# Side chain by side chain: a minibinder for a DUF5655 protein

The target is a DUF5655 domain-containing protein from Flavobacteriales.

Target sequence: MIINTTYLDKEKKKNIQNIVGKQINILSLLMGKIRGSHRMIIEKYSLGFHKFINKSNSLLFGSVEIREKGIMIRIIIKNYETISWLIPYYKLSIFKSKHLGFHSSGQFLKFRIDSNYRMNKKFLHQLIEKKNSQLQNLTYQ

Starting binder: QSFEDFRPYFETEEEYVRFKRRLARKLARKYGISLRRAREVVAYQAALGFMEELIEEFAELEAEDQ

The predicted pose of the binder on its target:
């Protein structure tokens, strides 16, 4: 689900929580958990993002947040607009090749593998562990 | 830049620095952790752009002090 999150009222926050779950709380952060990634450069994106992303000569940045039921990928549009892509773990595929790719339901974002990406190694490890844990819970009978 | 990180939320950089300092002290007190650790987490969350979350946490801690 791709939505505009420049302004978050209580109803949008509740909808986000229903789709991807609660944020990692402050105590977990104090204990060493990571809530979100450093910003990375988006090099490629699927057709579903074209109506949200105005053509710009500036670099396009995004960041990833880990939540209990999925992830929230934030994209900085112009100076003030933020677009968010909400992906439950059961719909999420992550690929690393020439780019770091996030895929769900025929949509994708591909991030540049550079120094910004390397700052996120621990974050990505935590994300993969969380995703695998959630998928094991779904398939565990 | 750190200056741009606060403009939607605070009028001055001094107000922003004071907010972060107060938040870190409240967290350290509530959870029994060092002030240094609390400051590191607050700074890191701010640098990642979780300002609204920090402001909400501060408001919750303020309500508890009432």
């Amino acid at each position: 689900m791709i939505i505009n999150t420049t302004y978050l009222d209580k109803e949008k926050k509740k909808n986000i929580q229903n789709i991807v779950g609660k944020q990692i709380n402050i105590l977990s952060l104090l204990m060493g958990k990571i809530r979100g990634s450093h910003r990375m450069i988006i090099e490629k994106y699927s057709l579903g993002f074209h109506k949200f992303i105005n053509k710009s000569n500036s670099l396009l940045f995004g960041s990833v947040e880990i939540r209990e039921k999925g992830i929230m990928i934030r994209i900085i549009i112009k100076n003030y607009e933020t677009i968010s892509w909400l992906i439950p773990y059961y719909k999420l595929s992550i690929f690393k090749s020439k780019h770091l790719g996030f895929h769900s339901s025929g949509q994708f974002l591909k991030f540049r593998i550079d120094s910004n990406y390397r700052m996120n190694k621990k974050f990505l490890h935590q994300l993969i562990e969380k995703k695998n844990s959630q998928l094991q819970n779904l398939t565990y009978q | 830049q750190s200056f741009e990180d606060f403009r939607p939320y605070f009028e001055t950089e001094e107000e922003y620095v004071r907010f972060k300092r107060r938040l870190a002290r409240k967290l350290a007190r509530k959870y029994g952790i060092s002030l240094r650790r609390a400051r590191e987490v607050v700074a890191y969350q701010a640098a990642l752009g979780f300002m609204e979350e920090l402001i909400e946490e501060f408001a919750e801690l303020e309500a508890e002090d009432q």

Every structure and effect on binding below is a prediction model's presumably sensible estimate, and none has been measured.

## 1. E53H

E53, on the binder's third helix, rests against target Q23 and hydrogen-bonds to it. Placed in the starting design, E53H shifts predicted binding unfavorably.

The histidine bonds to target R35 instead. Elsewhere, binder Y44 loses its hydrogen bond to target H38, and binder E56 its salt bridge to target K13. The new bond probably cannot repay these losses.

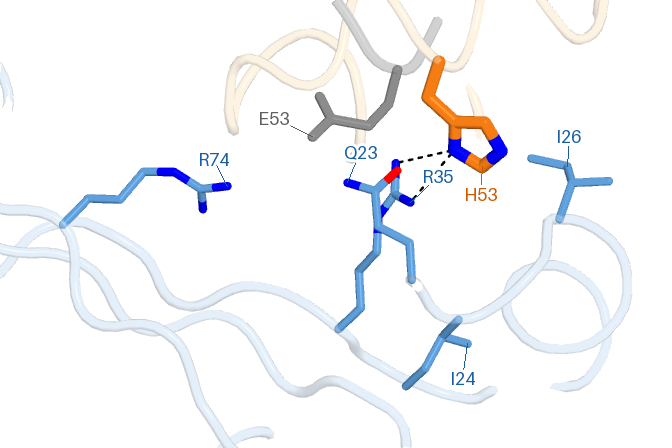
E53H near target Q23 and R35, with the old side chain gray, the new one orange and target residues blue. In every panel, a dashed line is a polar contact in that particular model; the text goes by what most predictions agree on, which may be fewer bonds.

## 2. Q45E

Binder Q45, on helix 2, lies against target L29 and hydrogen-bonds to target R35. The prediction places Q45E far above the starting design, making it the current lead.

Glutamate keeps the L29 contact and forms a salt bridge with R35. Adding a complementary charge with almost no change in shape likely explains the gain, which comes even though binder Y44 loses its hydrogen bond to target H38.

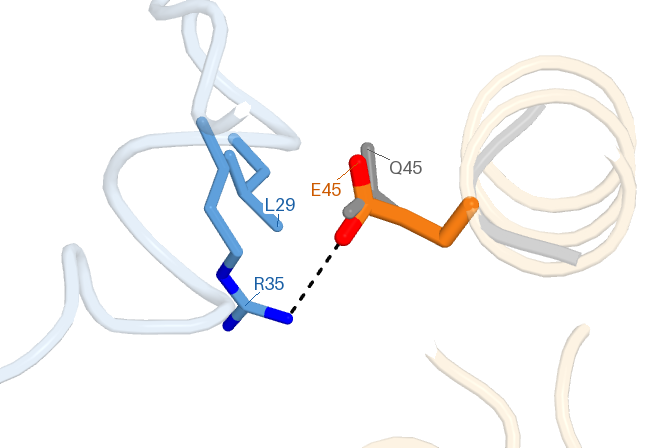
Q45E beside target L29 and R35.

## 3. I33V + F50Y

Both positions lie in binder loops: I33 touches target L30, and F50 covers target R35, G36 and E65. This variant is a keeper, predicted to bind better, and both changes join Q45E in the current lead.

V33 still reaches target L30, though binder L27 loses touch with that residue. Y50 keeps the ring's contacts and adds a hydrogen bond to target E65. Its hydroxyl is a plausible source of the gain, but neither change is tested alone.

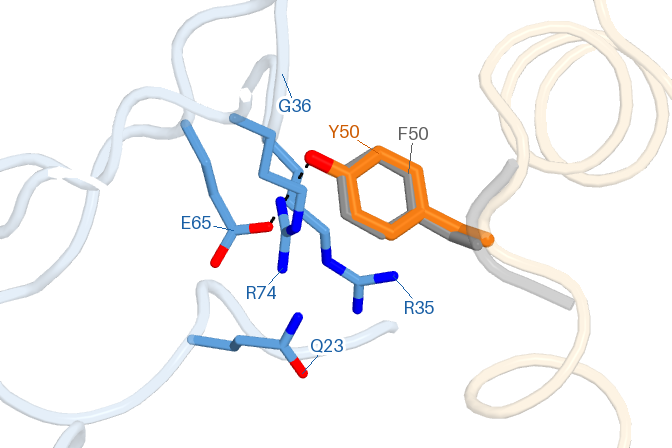
F50Y among target R35, G36 and E65.

## 4. Y44R + L48I

On binder helix 2, Y44 meets target I34 and H38, while L48 meets target S37 and H38. Together, the changes leave predicted binding about where it was, so the current lead stays.

R44 hydrogen-bonds to the backbone of target G36, I48 lies along target G36, S37 and H38, and binder Y50 gains a bond to target R74. This target loop seems to accept either arrangement.

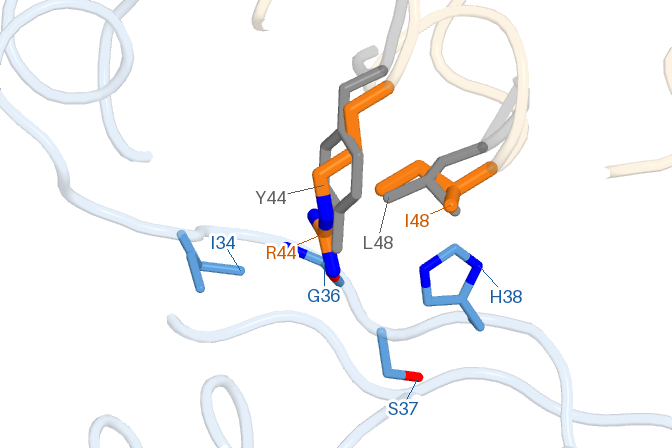
Y44R + L48I alongside target I34, G36, S37 and H38.

## 5. L27F + V41W

Binder L27, on helix 1, touches target I26, and binder V41, on helix 2, touches target L29 and L30. Modelling puts this pair far below the current lead.

The binder cannot be placed reliably, so there are no new contacts to interpret. The larger rings may crowd the target's hydrophobic helix, but either change could be responsible.

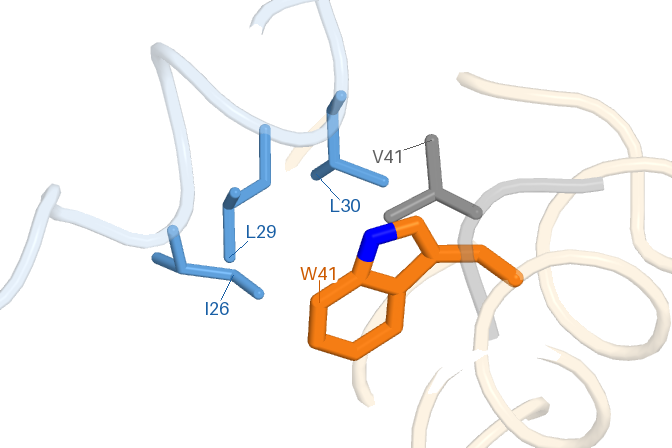
V41W near target I26, L29 and L30.

## 6. L27W + E57L

Binder L27 and E57 both touch target I26, from helices 1 and 3 respectively. This variant is one to drop, with much weaker binding expected.

Both new residues reach I26, and W27 also meets target L30. Binder P8 now touches target Y80, binder E53 trades packing against target Q23 for a salt bridge with R35, and binder Y50 slips off target R35 and G36. The bulky tryptophan may be nudging the interface out of register.

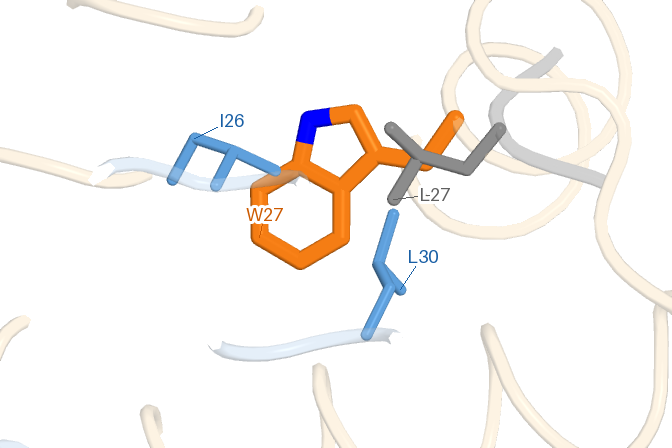
L27W beside target I26 and L30.

## 7. L27Q

Here binder L27, the leucine against target I26, becomes a polar glutamine. In the current lead, L27Q shifts predicted binding sharply for the worse.

No trustworthy bound arrangement emerges. An amide is presumably a poor partner for isoleucine, whose side chain offers it no hydrogen bond.

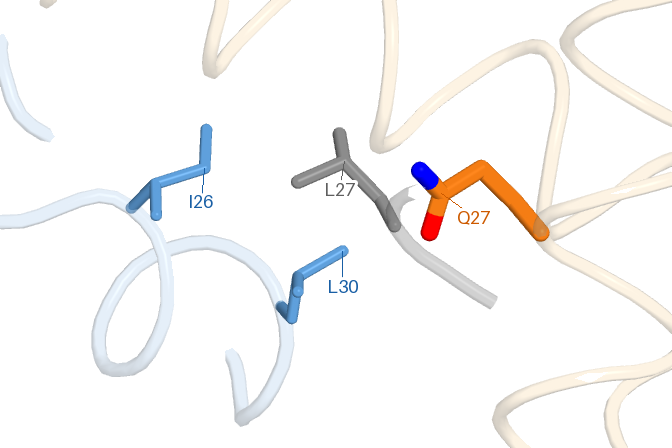
L27Q, laid onto the earlier design's pose, near target I26 and L30.

## 8. Y50V + E56Q

The binder's loop residue Y50 covers target R35 and G36 and bonds to E65, while E56 on binder helix 3 pairs with target K13. The computed ranking puts this variant far beneath the current lead.

Its position on the target is uncertain. Valine lacks the ring and hydroxyl, and glutamine lacks the charge for a salt bridge, so either loss, or both, could matter.

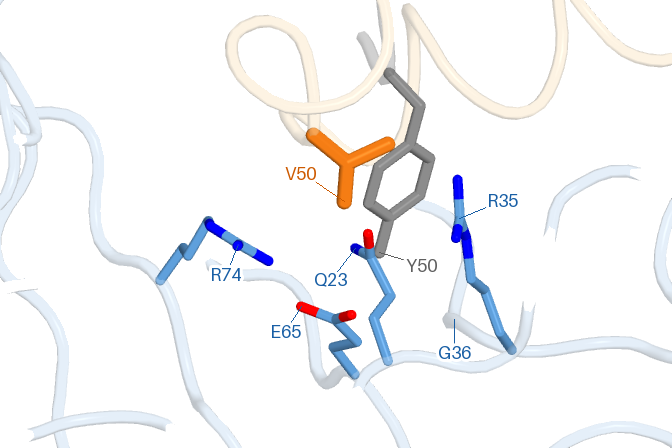
Y50V near target R35, G36 and E65.

## 9. E57L

Binder E57, which leans on target I26 from helix 3, now changes alone. The prediction is no real gain or loss, and the current lead stays.

Leucine keeps the I26 contact, and binder Y44 gains a hydrogen bond to target H38. The charge at position 57 looks dispensable, which points to L27W as the main problem in variant 6.

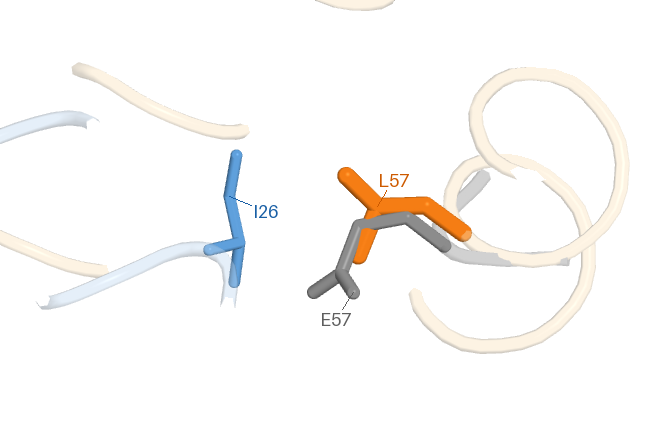
E57L next to target I26.

## 10. Y44F + L48F

Binder Y44 and L48 reach from helix 2 to the target loop carrying I34, S37 and H38. Putting phenylalanine at both positions moves predicted binding steeply downward.

F44 makes no lasting contact, and F48 only grazes target G36, S37 and H38. A rigid ring at 48 may fit this loop less well than leucine or isoleucine, though the lost hydroxyl at 44 could contribute.

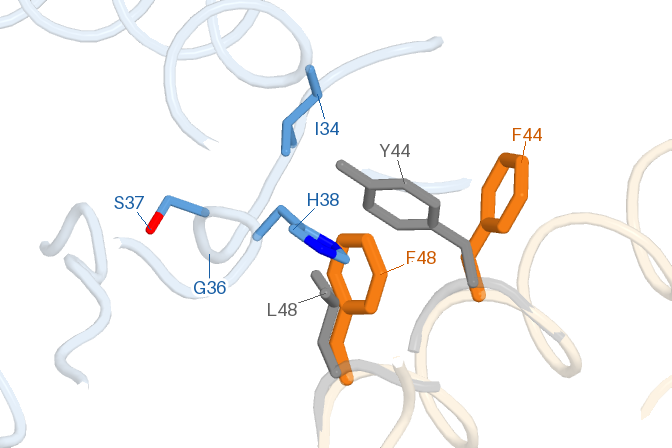
Y44F + L48F alongside target I34, G36, S37 and H38.

## 11. Y31F

Y31, on binder helix 1, lies across the target's I26, L27 and L30. Modelling ranks Y31F far below the current lead.

Phenylalanine keeps those partners, so local contacts do not explain the drop. Binder helix 3 gains contacts around target N25 and I26, while binder Y44 leaves target H38, and binder Y50 and E53 lose their hydrogen bonds to target E65 and Q23. Removing the hydroxyl may alter how the whole binder sits.

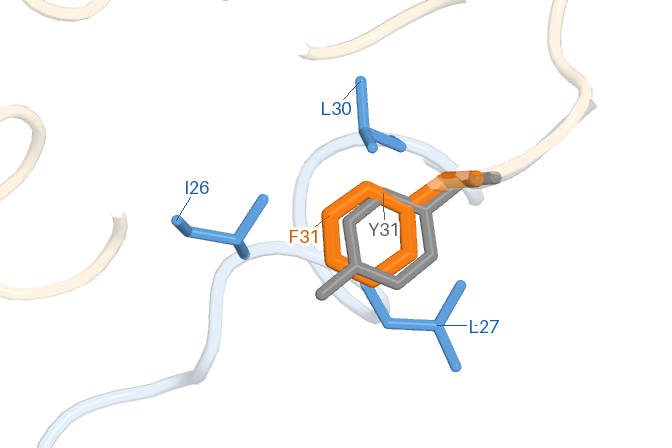
Y31F beside target I26, L27 and L30.

## 12. Y31V

The same binder tyrosine, spanning target I26, L27 and L30, becomes valine. Y31V is a variant to discard, predicted to bind much worse.

V31 touches target L27 and L30 but misses I26, while the binder's own L27 picks up target L30. Valine is probably too short to span the patch and, like phenylalanine, lacks the hydroxyl.

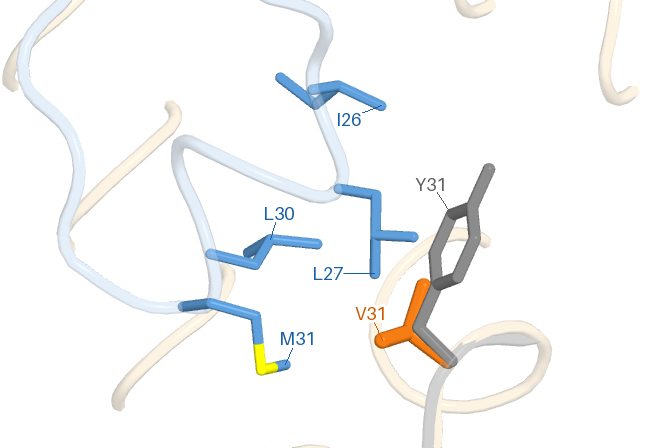
Y31V among target I26, L27, L30 and M31.

## 13. F3L

F3, in a loop near the binder's N-terminus, touches target R39. F3L leaves expected binding essentially unchanged and is not carried forward.

Leucine finds no stable partner, and binder Y44 gains a hydrogen bond to target H38. The R39 contact appears to contribute little.

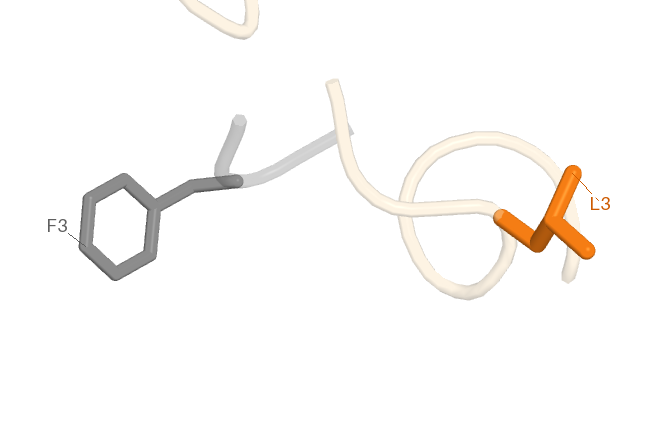
F3L, with the old binder laid onto the new pose and no target residue close enough to draw.

## 14. A38F

Binder A38, on helix 2, only brushes target L30. The prediction sets A38F far behind the current lead.

The model cannot settle on a placement. A light contact need not mean spare room, and the ring may collide with the target or with the binder itself.

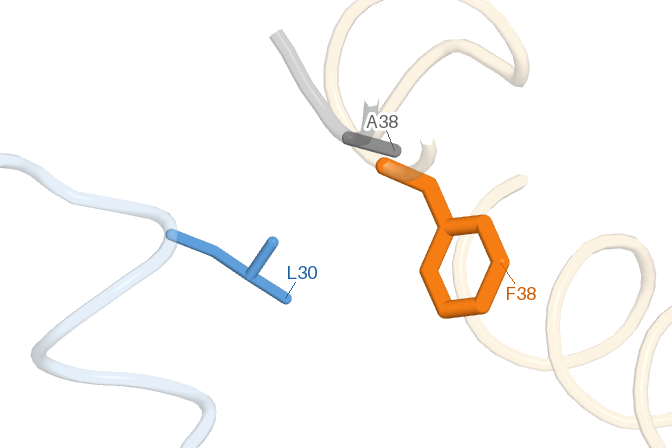
A38F near target L30.

## 15. L27S

Binder L27, the helix 1 partner of target I26, shrinks to serine. This variant is dropped, its predicted binding far weaker.

Serine merely skims target I26 and L30, and binder Y50 loses its bond to target E65. Taken with the glutamine and aromatic variants, this suggests the site needs a hydrophobic side chain of moderate size.

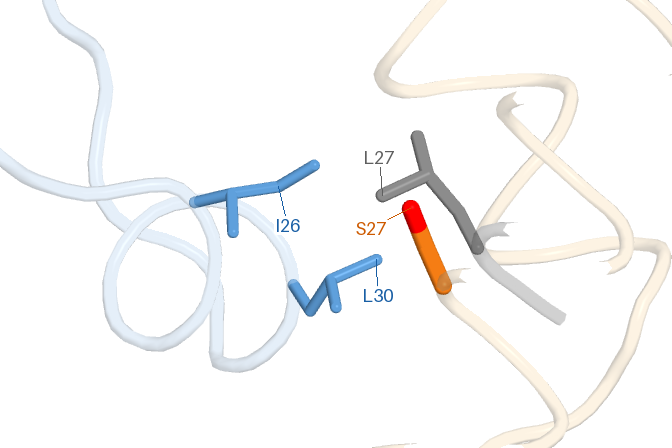
L27S beside target I26 and L30.

## 16. E53H + E57V

On binder helix 3, E53 bonds to target Q23 and E57 touches target I26. Added to the current lead, the pair greatly weakens modelled binding.

Both new residues rest on I26, and the Q23 bond is gone. Binder Y44 moves from target H38 to the G36 backbone, and binder Y50 touches target R74 but loses its E65 bond. Variant 1 makes histidine the likelier cause, though E57V is never tested alone.

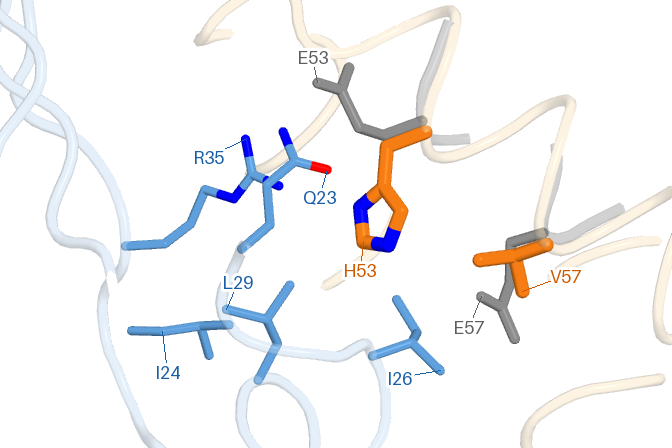
E53H + E57V near target Q23, I26 and R35.

## 17. Y44R

Binder Y44, against target I34 and H38, becomes arginine with no accompanying change. The prediction places Y44R about level with the current lead, which stays.

R44 holds no consistent target contact, so the tyrosine's packing seems optional. That casts more suspicion on L48F in variant 10, without proving it responsible.

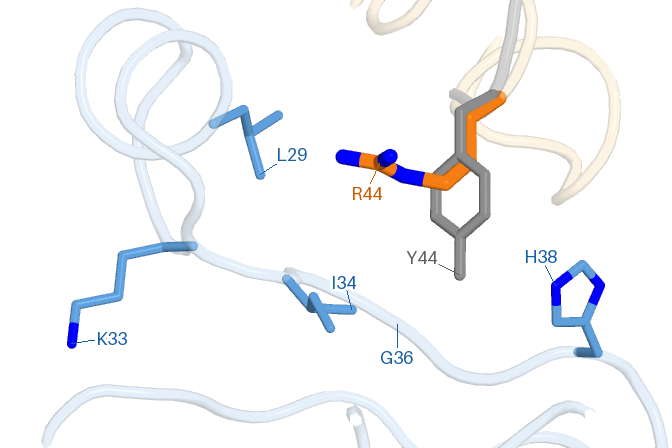
Y44R near target I34, G36 and H38.

## What this target wants from a binder

The best design is variant 3, carrying I33V + Q45E + F50Y. It is predicted to bind far better than the start, with a confidently modelled interface.

Final sequence: QSFEDFRPYFETEEEYVRFKRRLARKLARKYGVSLRRAREVVAYEAALGYMEELIEEFAELEAEDQ

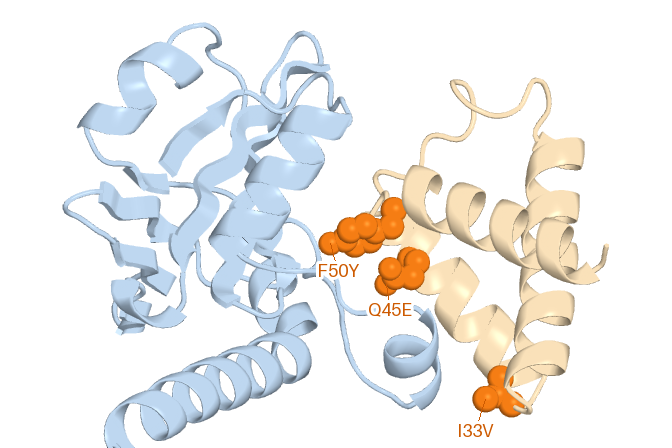
The final complex, with the target pale blue, the binder pale orange and side chains that differ from the start as orange spheres.

Against the target's helical patch of I26, L27, L29 and L30, the predictions favor a close hydrophobic fit: leucine at binder position 27, tyrosine at 31 and a small residue at 38. Valines at 33 and 41 complete the packing, and binder R37 hydrogen-bonds to the target backbone.

Beside that patch, they favor matched polar partners. The clearest is binder glutamate 45 facing target R35. There is also support for glutamate 53 facing target Q23 and, from paired changes only, tyrosine 50 facing target E65. Binder positions 3, 44 and 57 look more forgiving, and 48 appears to suit leucine or isoleucine.

The predictions argue against polar residues at binder position 27, phenylalanine or valine at 31, a large ring at 38 and histidine at 53. With less certainty about the individual changes, they also disfavor aromatic bulk at 27, 41 or 48, and giving up the ring at 50 together with the charge at 56.